# Designing a minibinder against a fungal sulfhydryl oxidase

The target is a sulfhydryl oxidase from fungi, or possibly one domain of it.

Target sequence: MNNATIKAEIGRSTWKLLHTMVAQYPEDPKDDERAALEQFITLLSRLYPCGECAEHFQLLLDKYPPQTSSRISASQWACAIHNKVNERLGKDIFNCADIEQKYQCGCEEDSVDNQTTTKH

Starting binder sequence: QSTIRDRIAFYREIMVLQGIEDRSLQRRFFEDLLEDARRDGADPAIIARLEQILRDSGDPDFDFEEAFRELLA

Folding the sequences together gives this model.
Amino acid sequence: MNNATIKAEIGRSTWKLLHTMVAQYPEDPKDDERAALEQFITLLSRLYPCGECAEHFQLLLDKYPPQTSSRISASQWACAIHNKVNERLGKDIFNCADIEQKYQCGCEEDSVDNQTTTKH
Amino acid sequence: QSTIRDRIAFYREIMVLQGIEDRSLQRRFFEDLLEDARRDGADPAIIARLEQILRDSGDPDFDFEEAFRELLA
């Protein structure tokens, strides 16, 4: 079994899920929706199937808790955290100004899939 | 849990490190901070300062980075 390949695929898929989730997050979330997002991210950090990656993400969450007050704040938080992980790994940094559009809910279909998968 | 001061510092870090110059995005950060400050019962002085920042941000010369620095001072 190629463990390194599986870890890379899980990482890319997890980021895609997270960015897509926050891009569809309510602009005006209710208290239970804010709690659900915070709890999901916390549990993800504890259960992530790479102990070193999970520990680093937990340290990031302690310093930079999820911002759940709006879709824009959650999306910018996710992008900033992703960039901190990429910086640690020596990977490219995203421009967070358009992160919401990159992972949007399907209102625009013309470029959503290829930009994300090719920029690894 | 993070305090309003921690959130202010993080939003400033996002704005500076990500090079966000879009004034509507910068203003939205302060709107979200104000909502959280009110919800969390933050120091009334911080709430009043955030309210003033948003009122003043209609000025095209308004400097959002300076506003973050003054809040964190």
């Amino acid at each position: 079994m190629n463990n390194a390949t599986i870890k890379a695929e899980i990482g890319r898929s997890t980021w895609k899920l997270l960015h897509t989730m926050v891009a569809q997050y309510p602009e005006d979330p209710k208290d239970d929706e804010r709690a659900a997002l915070e709890q999901f991210i916390t549990l993800l950090s504890r259960l992530y199937p790479c102990g070193e990656c999970a520990e680093h993400f937990q340290l990031l969450l302690d310093k930079y808790p999820p911002q759940t007050s709006s879709r824009i704040s959650a999306s910018q938080w996710a992008c900033a955290i992703h960039n901190k992980v990429n910086e640690r790994l020596g990977k490219d940094i995203f421009n967070c100004a358009d992160i919401e559009q990159k992972y949007q809910c399907g209102c625009e279909e013309d470029s959503v899939d290829n930009q994300t998968t090719t920029k690894h | 849990q993070s305090t309003i001061r921690d959130r202010i510092a993080f939003y400033r870090e996002i704005m500076v490190l990500q090079g966000i110059e879009d004034r509507s995005l910068q203003r939205r950060f302060f709107e979200d901070l104000l909502e959280d400050a009110r919800r969390d019962g933050a120091d009334p002085a911080i709430i009043a300062r955030l309210e003033q920042i948003l009122r003043d941000s209609g000025d095209p010369d308004f400097d959002f980075e300076e506003a973050f620095r003054e809040l964190l001072a």

All structures and binding effects here are computed, not measured.

## Trial 1: R7Y+R39W

If R7Y+R39W goes ahead, the starting design, our first reference, is predicted to remain the better binder. Binder Arg7 in helix 1 and Arg39 in helix 2 both lie near target Arg34, with Arg39 resting against it. Removing like charges might seem helpful, yet the aromatic variant cannot be placed reliably on the target. The contacts do not explain why, and the edits are dropped.

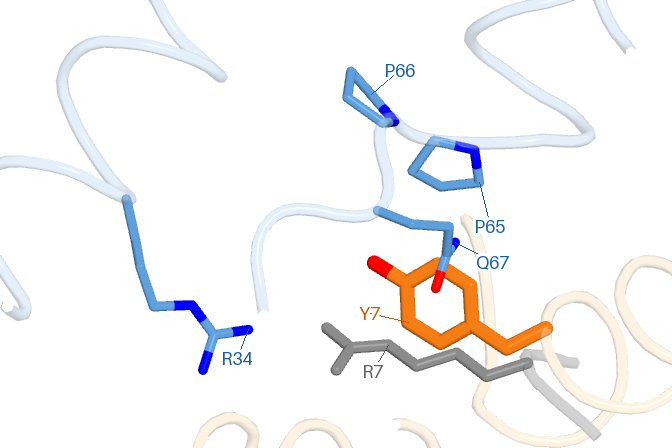
R7Y near target Arg34, Pro65 and Gln67, with the old side chain gray, the new one orange and target residues blue. Throughout, dashed lines are the polar contacts of just the one model drawn; the text follows the consensus of the predictions, so the two can differ.

## Trial 2: R28V

The binder bearing R28V is predicted to engage the target less tightly than the reference does. Binder Arg28, in helix 2, lies against target Ile72, while the valine variant has no dependable binding mode. Valine could in principle pack there too, so this contact alone does not explain the loss. Arginine stays.

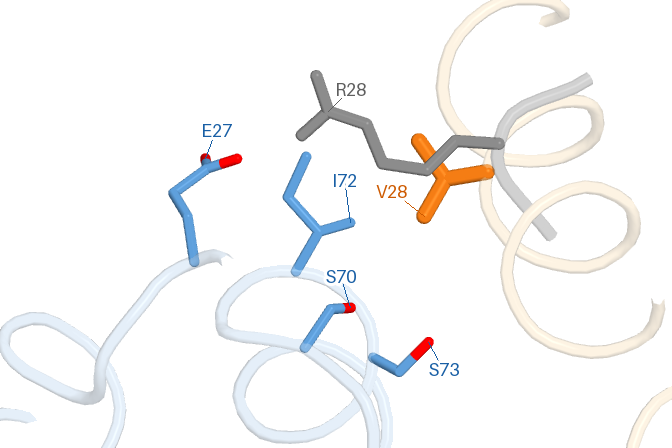
R28V beside target Glu27, Ser70, Ile72 and Ser73.

## Trial 3: Q18Y+I20V

The predicted effect of Q18Y+I20V on affinity is beneficial. Binder Gln18, in helix 1, touches only target Cys96. Tyr18 spreads over target Ala80, Asn83, Ile93 and Cys96, hydrogen-bonds to Glu87 and forms a backbone-to-backbone hydrogen bond with Cys96. In the binder's following loop, Ile20 grazes target Gln76, whereas Val20 settles against Cys96.

The broad ring probably covers this patch better than glutamine, though the edits are not tested separately. Both enter the reference, despite binder Tyr11 losing its packing against target Ser73.

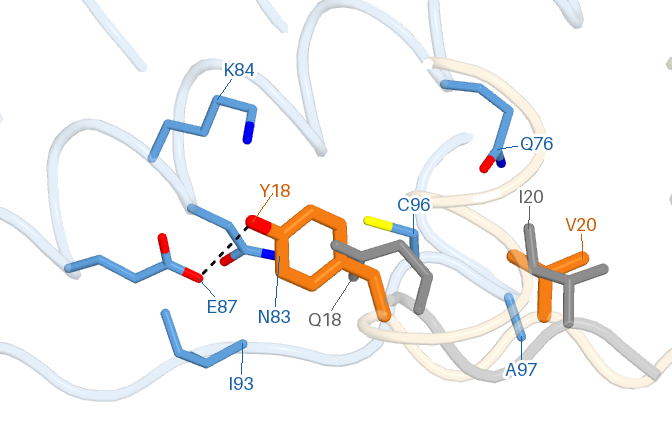
Q18Y+I20V among target Asn83, Glu87, Ile93 and Cys96.

## Trial 4: L25K

If L25K goes ahead, the reference is expected to be outperformed as a binder. In helix 2, binder Leu25 packs against target Ile72 and Ala97. Lysine keeps the Ile72 contact, hydrogen-bonds to the Ala97 backbone and forms a salt bridge with target Glu100. It seems to suit a hydrophobic spot with an acidic rim, offering a hydrocarbon stem and a charged tip.

Elsewhere, binder Tyr11 regains its packing on target Ser73 and replaces binder Phe10 against target Gln67, adding a hydrogen bond there. L25K is carried forward.

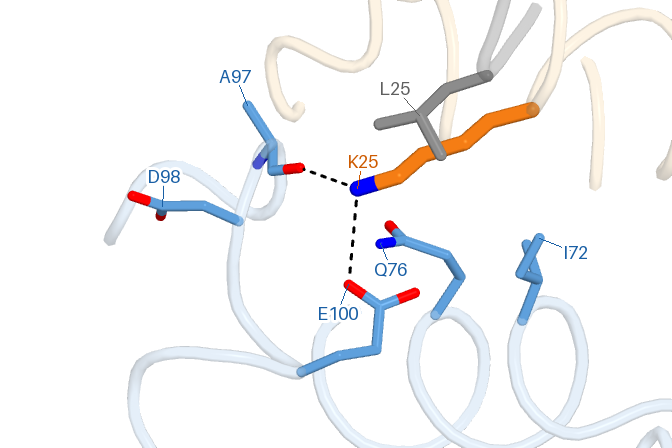
L25K with target Ile72, Ala97, Asp98 and Glu100.

## Trial 5: D32Q

The binder bearing D32Q is predicted to engage the target far less tightly than the reference does. Binder Asp32, in helix 2, sits against target Ser69 and hydrogen-bonds to Ser70 and Ser73. With glutamine, no convincing complex emerges. A short carboxylate probably fits these hydroxyls better than a longer, neutral amide, and aspartate stays.

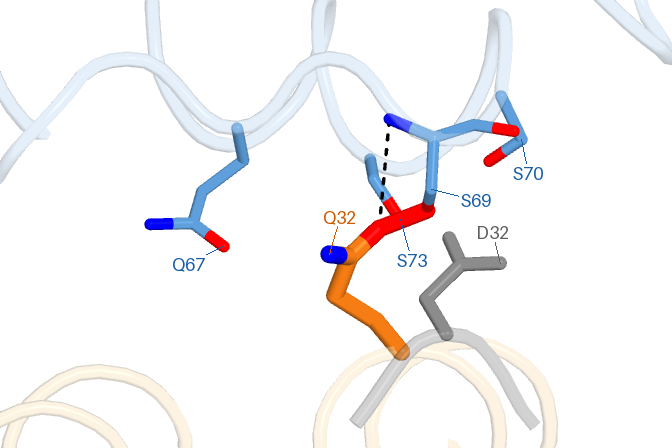
D32Q beside target Ser69, Ser70 and Ser73.

## Trial 6: E13V+R28A

The computed effect of E13V+R28A on affinity is strongly detrimental. Binder Glu13, in helix 1, forms a salt bridge with target Lys84. In the current reference, binder Arg28 pairs with target Glu27 and Asp28, hydrogen-bonds to the Glu27 backbone and touches Ile72. Small nonpolar side chains cannot supply those polar interactions, and the variant's placement is uncertain. Either edit could be responsible, and neither is kept.

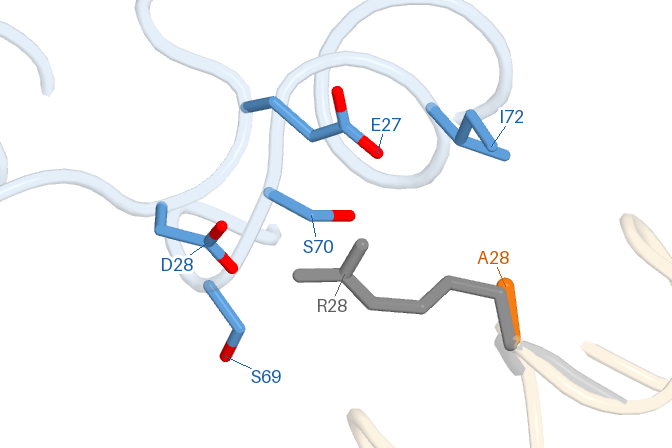
R28A, overlaid on the earlier design's pose, near target Glu27, Asp28 and Ile72.

## Trial 7: R28H+F29Y

If R28H+F29Y goes ahead, the reference is predicted to be much the better binder. Histidine is shorter than binder Arg28 and mostly neutral, so it is unlikely to keep the salt bridges to target Glu27 and Asp28. Next door, tyrosine adds a hydroxyl where binder Phe29 meets target Gln76. Without a trustworthy model of the complex, the cause remains open. Both edits are discarded.

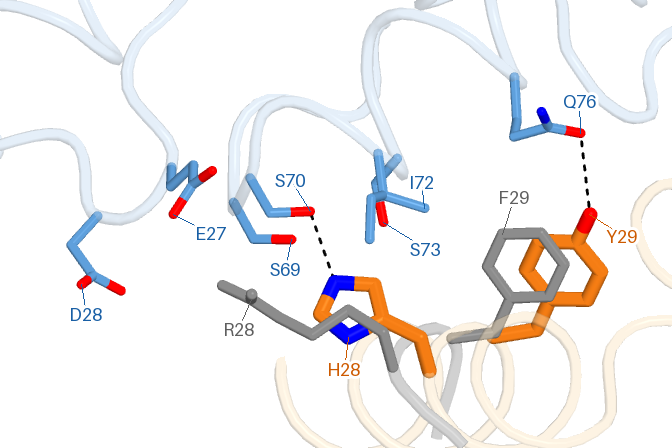
R28H+F29Y with target Glu27, Asp28, Ile72 and Gln76.

## Trial 8: Y11H

The binder bearing Y11H is modelled as engaging the target less tightly than the reference does. Binder Tyr11, in helix 1, packs against and hydrogen-bonds to target Gln67 and Ser73. Histidine retains only the packing on Gln67, presumably because it cannot reach as far. A new contact between binder Phe29 and target Ile72 does not compensate, so tyrosine stays.

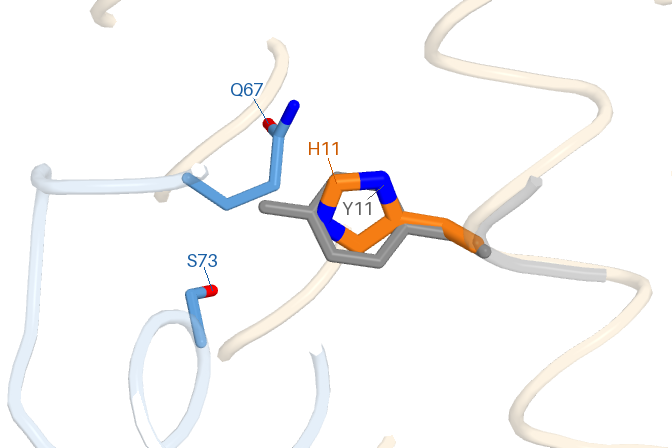
Y11H beside target Gln67 and Ser73.

## Trial 9: S2M+R7K

The expected effect of S2M+R7K on affinity is beneficial. Ser2, in the binder's opening loop, has no lasting contact in the reference, while Met2 lies against target Tyr64 and Pro65. Binder Lys7 only brushes target Gln67, as arginine does. Elsewhere, binder Phe10 regains target Gln67, binder Lys25 adds a salt bridge to target Asp98, and binder Phe29 reaches target Ile72.

Methionine's hydrophobic packing is a plausible source of the gain, though it is not isolated. Both edits are carried forward.

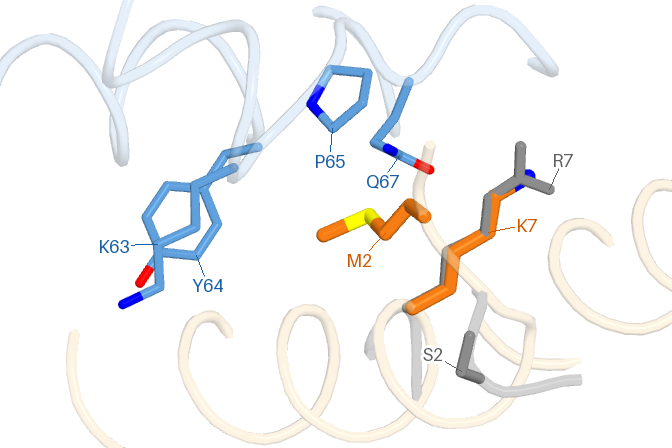
S2M+R7K near target Tyr64, Pro65 and Gln67, with the old binder overlaid on the new pose.

## Trial 10: R49Q

If R49Q goes ahead, the reference is expected to be roughly matched as a binder. Binder position 49 lies in helix 3, where neither arginine nor glutamine makes sustained contact with the target. The reference is unchanged.

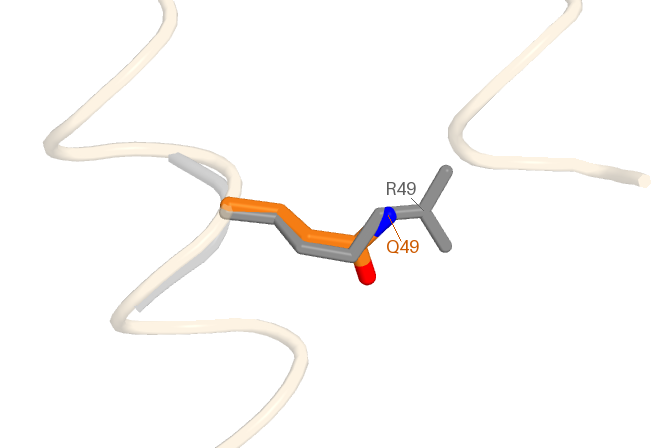
R49Q, with no target residue close enough to draw.

## Trial 11: D32Y

The binder bearing D32Y is predicted to engage the target much less tightly than the reference does. Binder Tyr32 packs against target Ser70, Ile72 and Ser73 and keeps the hydrogen bond to Ser70, but loses aspartate's bond to Ser73 and contact with Ser69. Binder Tyr11 and Lys25 also lose their packing on target Ser73 and Ile72, respectively, and binder Arg28 loses its bond to the target Glu27 backbone. The ring appears to crowd out its neighbours, and the edit is rejected.

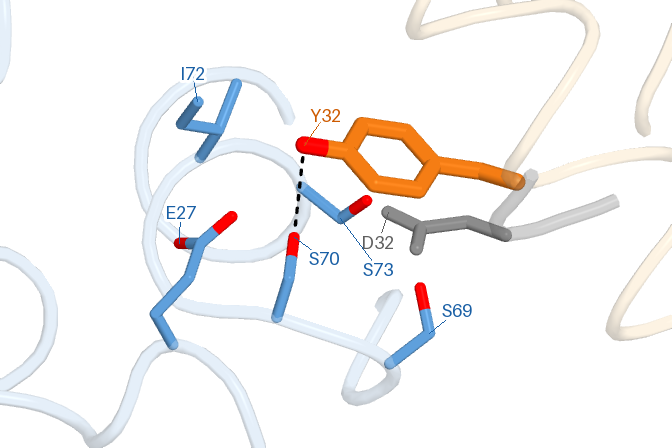
D32Y among target Ser69, Ser70, Ile72 and Ser73.

## Trial 12: Y11L+E13A+R28P+D32M

The predicted effect of Y11L+E13A+R28P+D32M on affinity is severely detrimental. These edits remove the binder groups that hydrogen-bond to target Gln67, Ser70 and Ser73 and pair with Lys84, Glu27 and Asp28. Proline may also distort helix 2. No reliable complex is obtained, and blame cannot be divided among the edits. All are dropped.

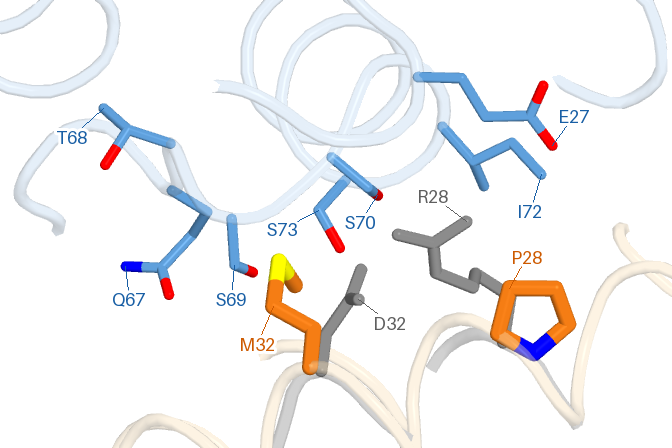
R28P+D32M, overlaid on the earlier design's pose, near target Glu27, Ser70, Ile72 and Ser73.

## Trial 13: Y11M+G19I+F29M+D32L

If Y11M+G19I+F29M+D32L goes ahead, the reference is predicted to remain by far the better binder. The binder gives up the hydrogen-bonding groups of Tyr11 and Asp32, along with the Phe29 ring that rests on target Ile72 and Gln76. Binder Gly19, a loop residue skimming target Asn95 and Ala97, becomes bulky and less flexible. Any of these could matter, as the variant's position on the target is unresolved. None is kept.

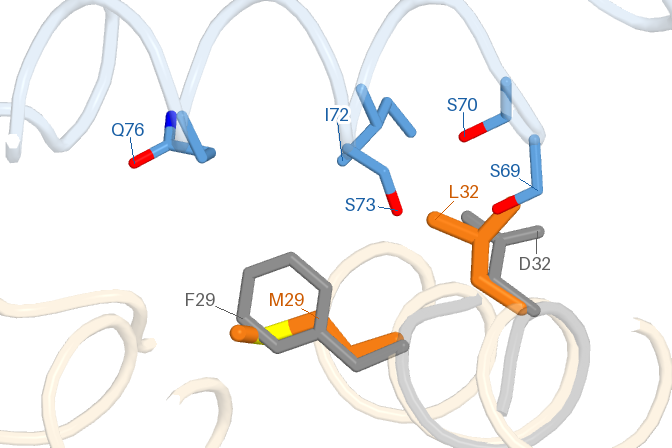
F29M+D32L, overlaid on the earlier design's pose, near target Ser70, Ile72, Ser73 and Gln76.

## Trial 14: K7L+F10N

The binder bearing K7L+F10N is expected to engage the target far less tightly than the reference does. Binder Phe10, in helix 1, nestles among target Tyr64, Gln67, Trp77 and Ala80. Asparagine keeps only Tyr64 from this set and hydrogen-bonds to the target Lys63 backbone. Binder Leu7 loses lysine's faint contact with target Gln67.

The changes spread: binder Tyr11 lets go of target Ser73, and binder Lys25 of target Asp98. New hydrogen bonds from binder Glu13 and Arg28 to target Tyr64 and the Ser69 backbone do not compensate. Lost aromatic packing is the likeliest cause, though untested alone, and the reference stands.

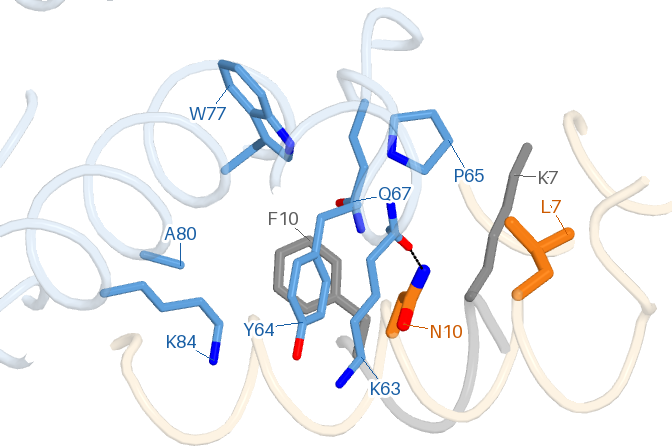
K7L+F10N with target Lys63, Tyr64, Gln67, Trp77 and Ala80.

## Trial 15: I14N+D32N

The modelled effect of I14N+D32N on affinity is strongly detrimental. Binder Ile14, in helix 1, contacts target Gln76 and Ala80, but asparagine reaches only Ala80. Binder Asn32 keeps aspartate's contacts with target Ser69 and Ser70 but not the hydrogen bond to Ser73. Binder Tyr11 also loses its hydrogen bonds, and binder Tyr18 leaves target Ala80. Reduced hydrophobic packing, the missing charge or both may be responsible. Neither edit is retained.

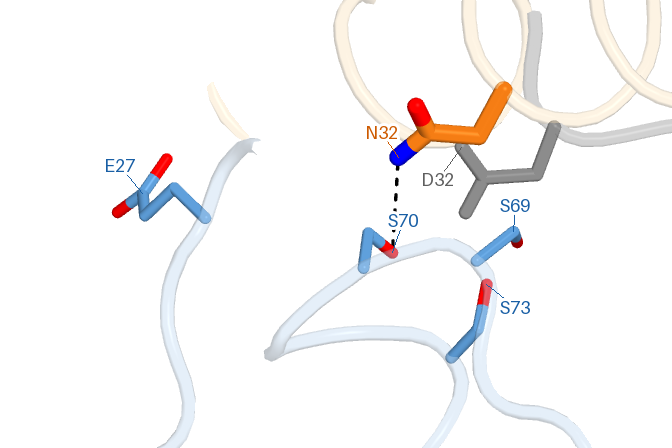
D32N beside target Glu27, Ser69, Ser70 and Ser73.

## Trial 16: L17V+R28V+D36S+A45E

If L17V+R28V+D36S+A45E goes ahead, the reference is predicted to be outperformed as a binder. In helix 1, binder Val17 just reaches target Ile93, where leucine has no regular contact. Binder Val28 keeps target Ile72 but gives up Glu27 and Asp28. Further along helix 2, binder Ser36 loses aspartate's salt bridge with target Arg34, while position 45 in helix 3 stays out of the interface. Target Gln67 gains a hydrogen bond from binder Lys7 and loses its contacts with binder Tyr11.

These contacts do not readily explain the gain, but all four edits are carried forward. Note that R28V is unfavourable alone in trial 2, so its effect may depend on the surrounding sequence or be outweighed here.

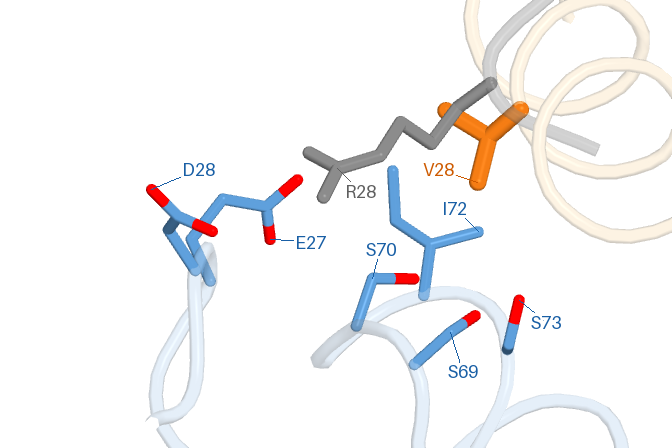
R28V near target Glu27, Asp28 and Ile72.

## Trial 17: R5K+Q26V

The binder bearing R5K+Q26V is predicted to engage the target about as tightly as the reference does. Binder positions 5, in helix 1, and 26, in helix 2, have no persistent target contact before or after, which probably accounts for the tolerance. The edits are not adopted.

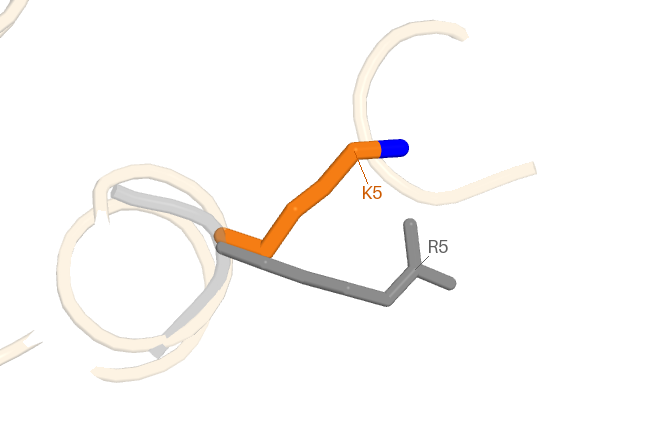
R5K, with no target residue near enough to show.

## Trial 18: I8V

Essentially no effect on affinity is expected from I8V. The edit trims a binder side chain in helix 1 that has no stable partner on the target in either form. The reference keeps isoleucine.

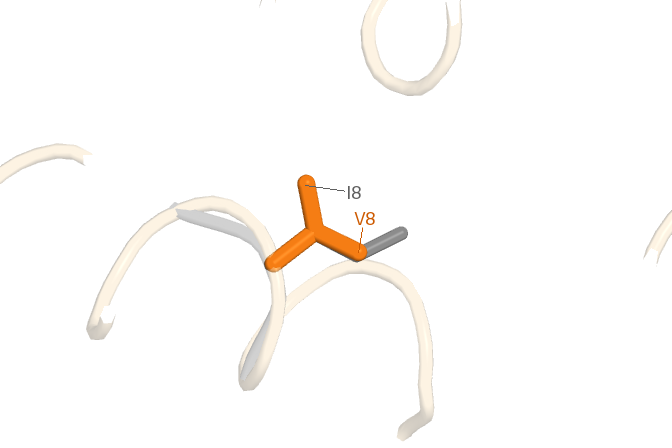
I8V, with no target residue within drawing range.

## Trial 19: E13W+F29V

If E13W+F29V goes ahead, the reference is predicted to be the far better binder. Tryptophan cannot reproduce the salt bridge from binder Glu13 to target Lys84, and valine offers less surface than binder Phe29 to target Gln76. The variant has no well-defined place on the target, and the two effects cannot be separated. Both edits are dropped.

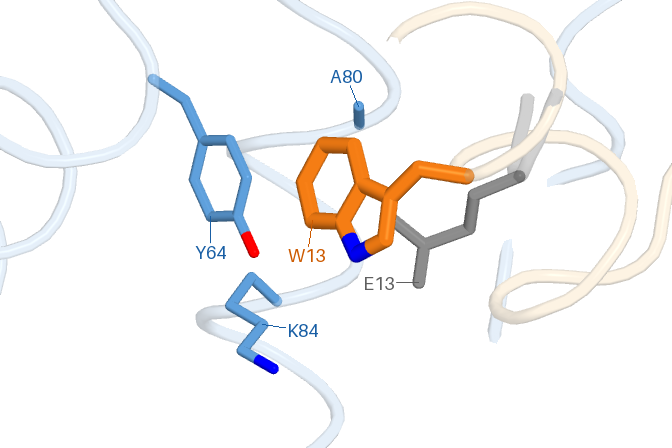
E13W near target Tyr64, Ala80 and Lys84.

## What this target wants from a binder

The best design comes from trial 16. It carries S2M+R7K+L17V+Q18Y+I20V+L25K+R28V+D36S+A45E and is predicted to bind far better than the starting design, with a confidently modelled interface.

Final binder sequence: QMTIRDKIAFYREIMVVYGVEDRSKQRVFFEDLLESARRDGADPEIIARLEQILRDSGDPDFDFEEAFRELLA

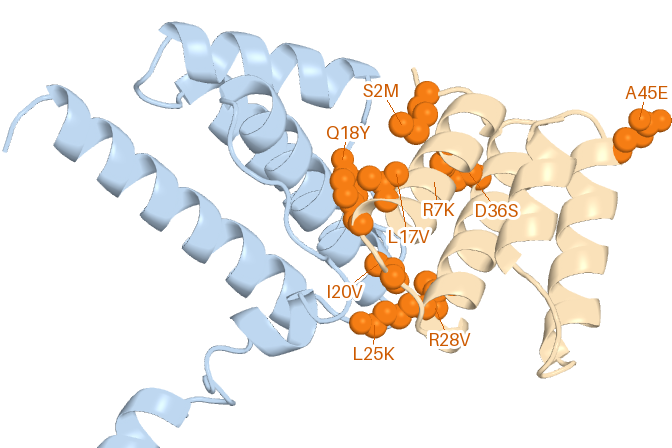
The whole final complex, with the target pale blue, the binder pale orange and side chains that differ from the start as orange spheres.

Along binder helix 1 and its flanking loops, the predictions favor broad hydrophobic and aromatic coverage. Binder Met2 covers target Tyr64 and Pro65, binder Phe10 meets target Tyr64, Trp77 and Ala80, and binder Ile14 meets target Gln76 and Ala80. Binder Tyr18 and Val20 extend this surface around target Cys96. Polar partners complete it, with binder Tyr11 bonding to target Ser73, binder Lys7 to target Gln67 and binder Glu13 to target Lys84. Of these positions, only 11 is tested alone.

On helix 2, the predictions favor lysine at binder position 25, spanning target Ile72, the Ala97 backbone and Glu100. They strongly favor a short acid at position 32, facing the target's serine cluster, although its hydrogen bonding shifts to target Ser69 in the final model. Binder Phe29 seems worth keeping against target Gln76, on the evidence of combined edits. Position 28 contacts target Ile72 as either arginine or valine, so its salt bridges appear dispensable in the final setting.

The predictions argue against longer or bulkier neutral side chains at binder position 32 and against histidine at 11. More tentatively, they discourage small polar residues at 10 and 14 and loss of the acid at 13. The edits tried at binder positions 5, 8, 26 and 49, outside the interface, leave predicted binding about the same.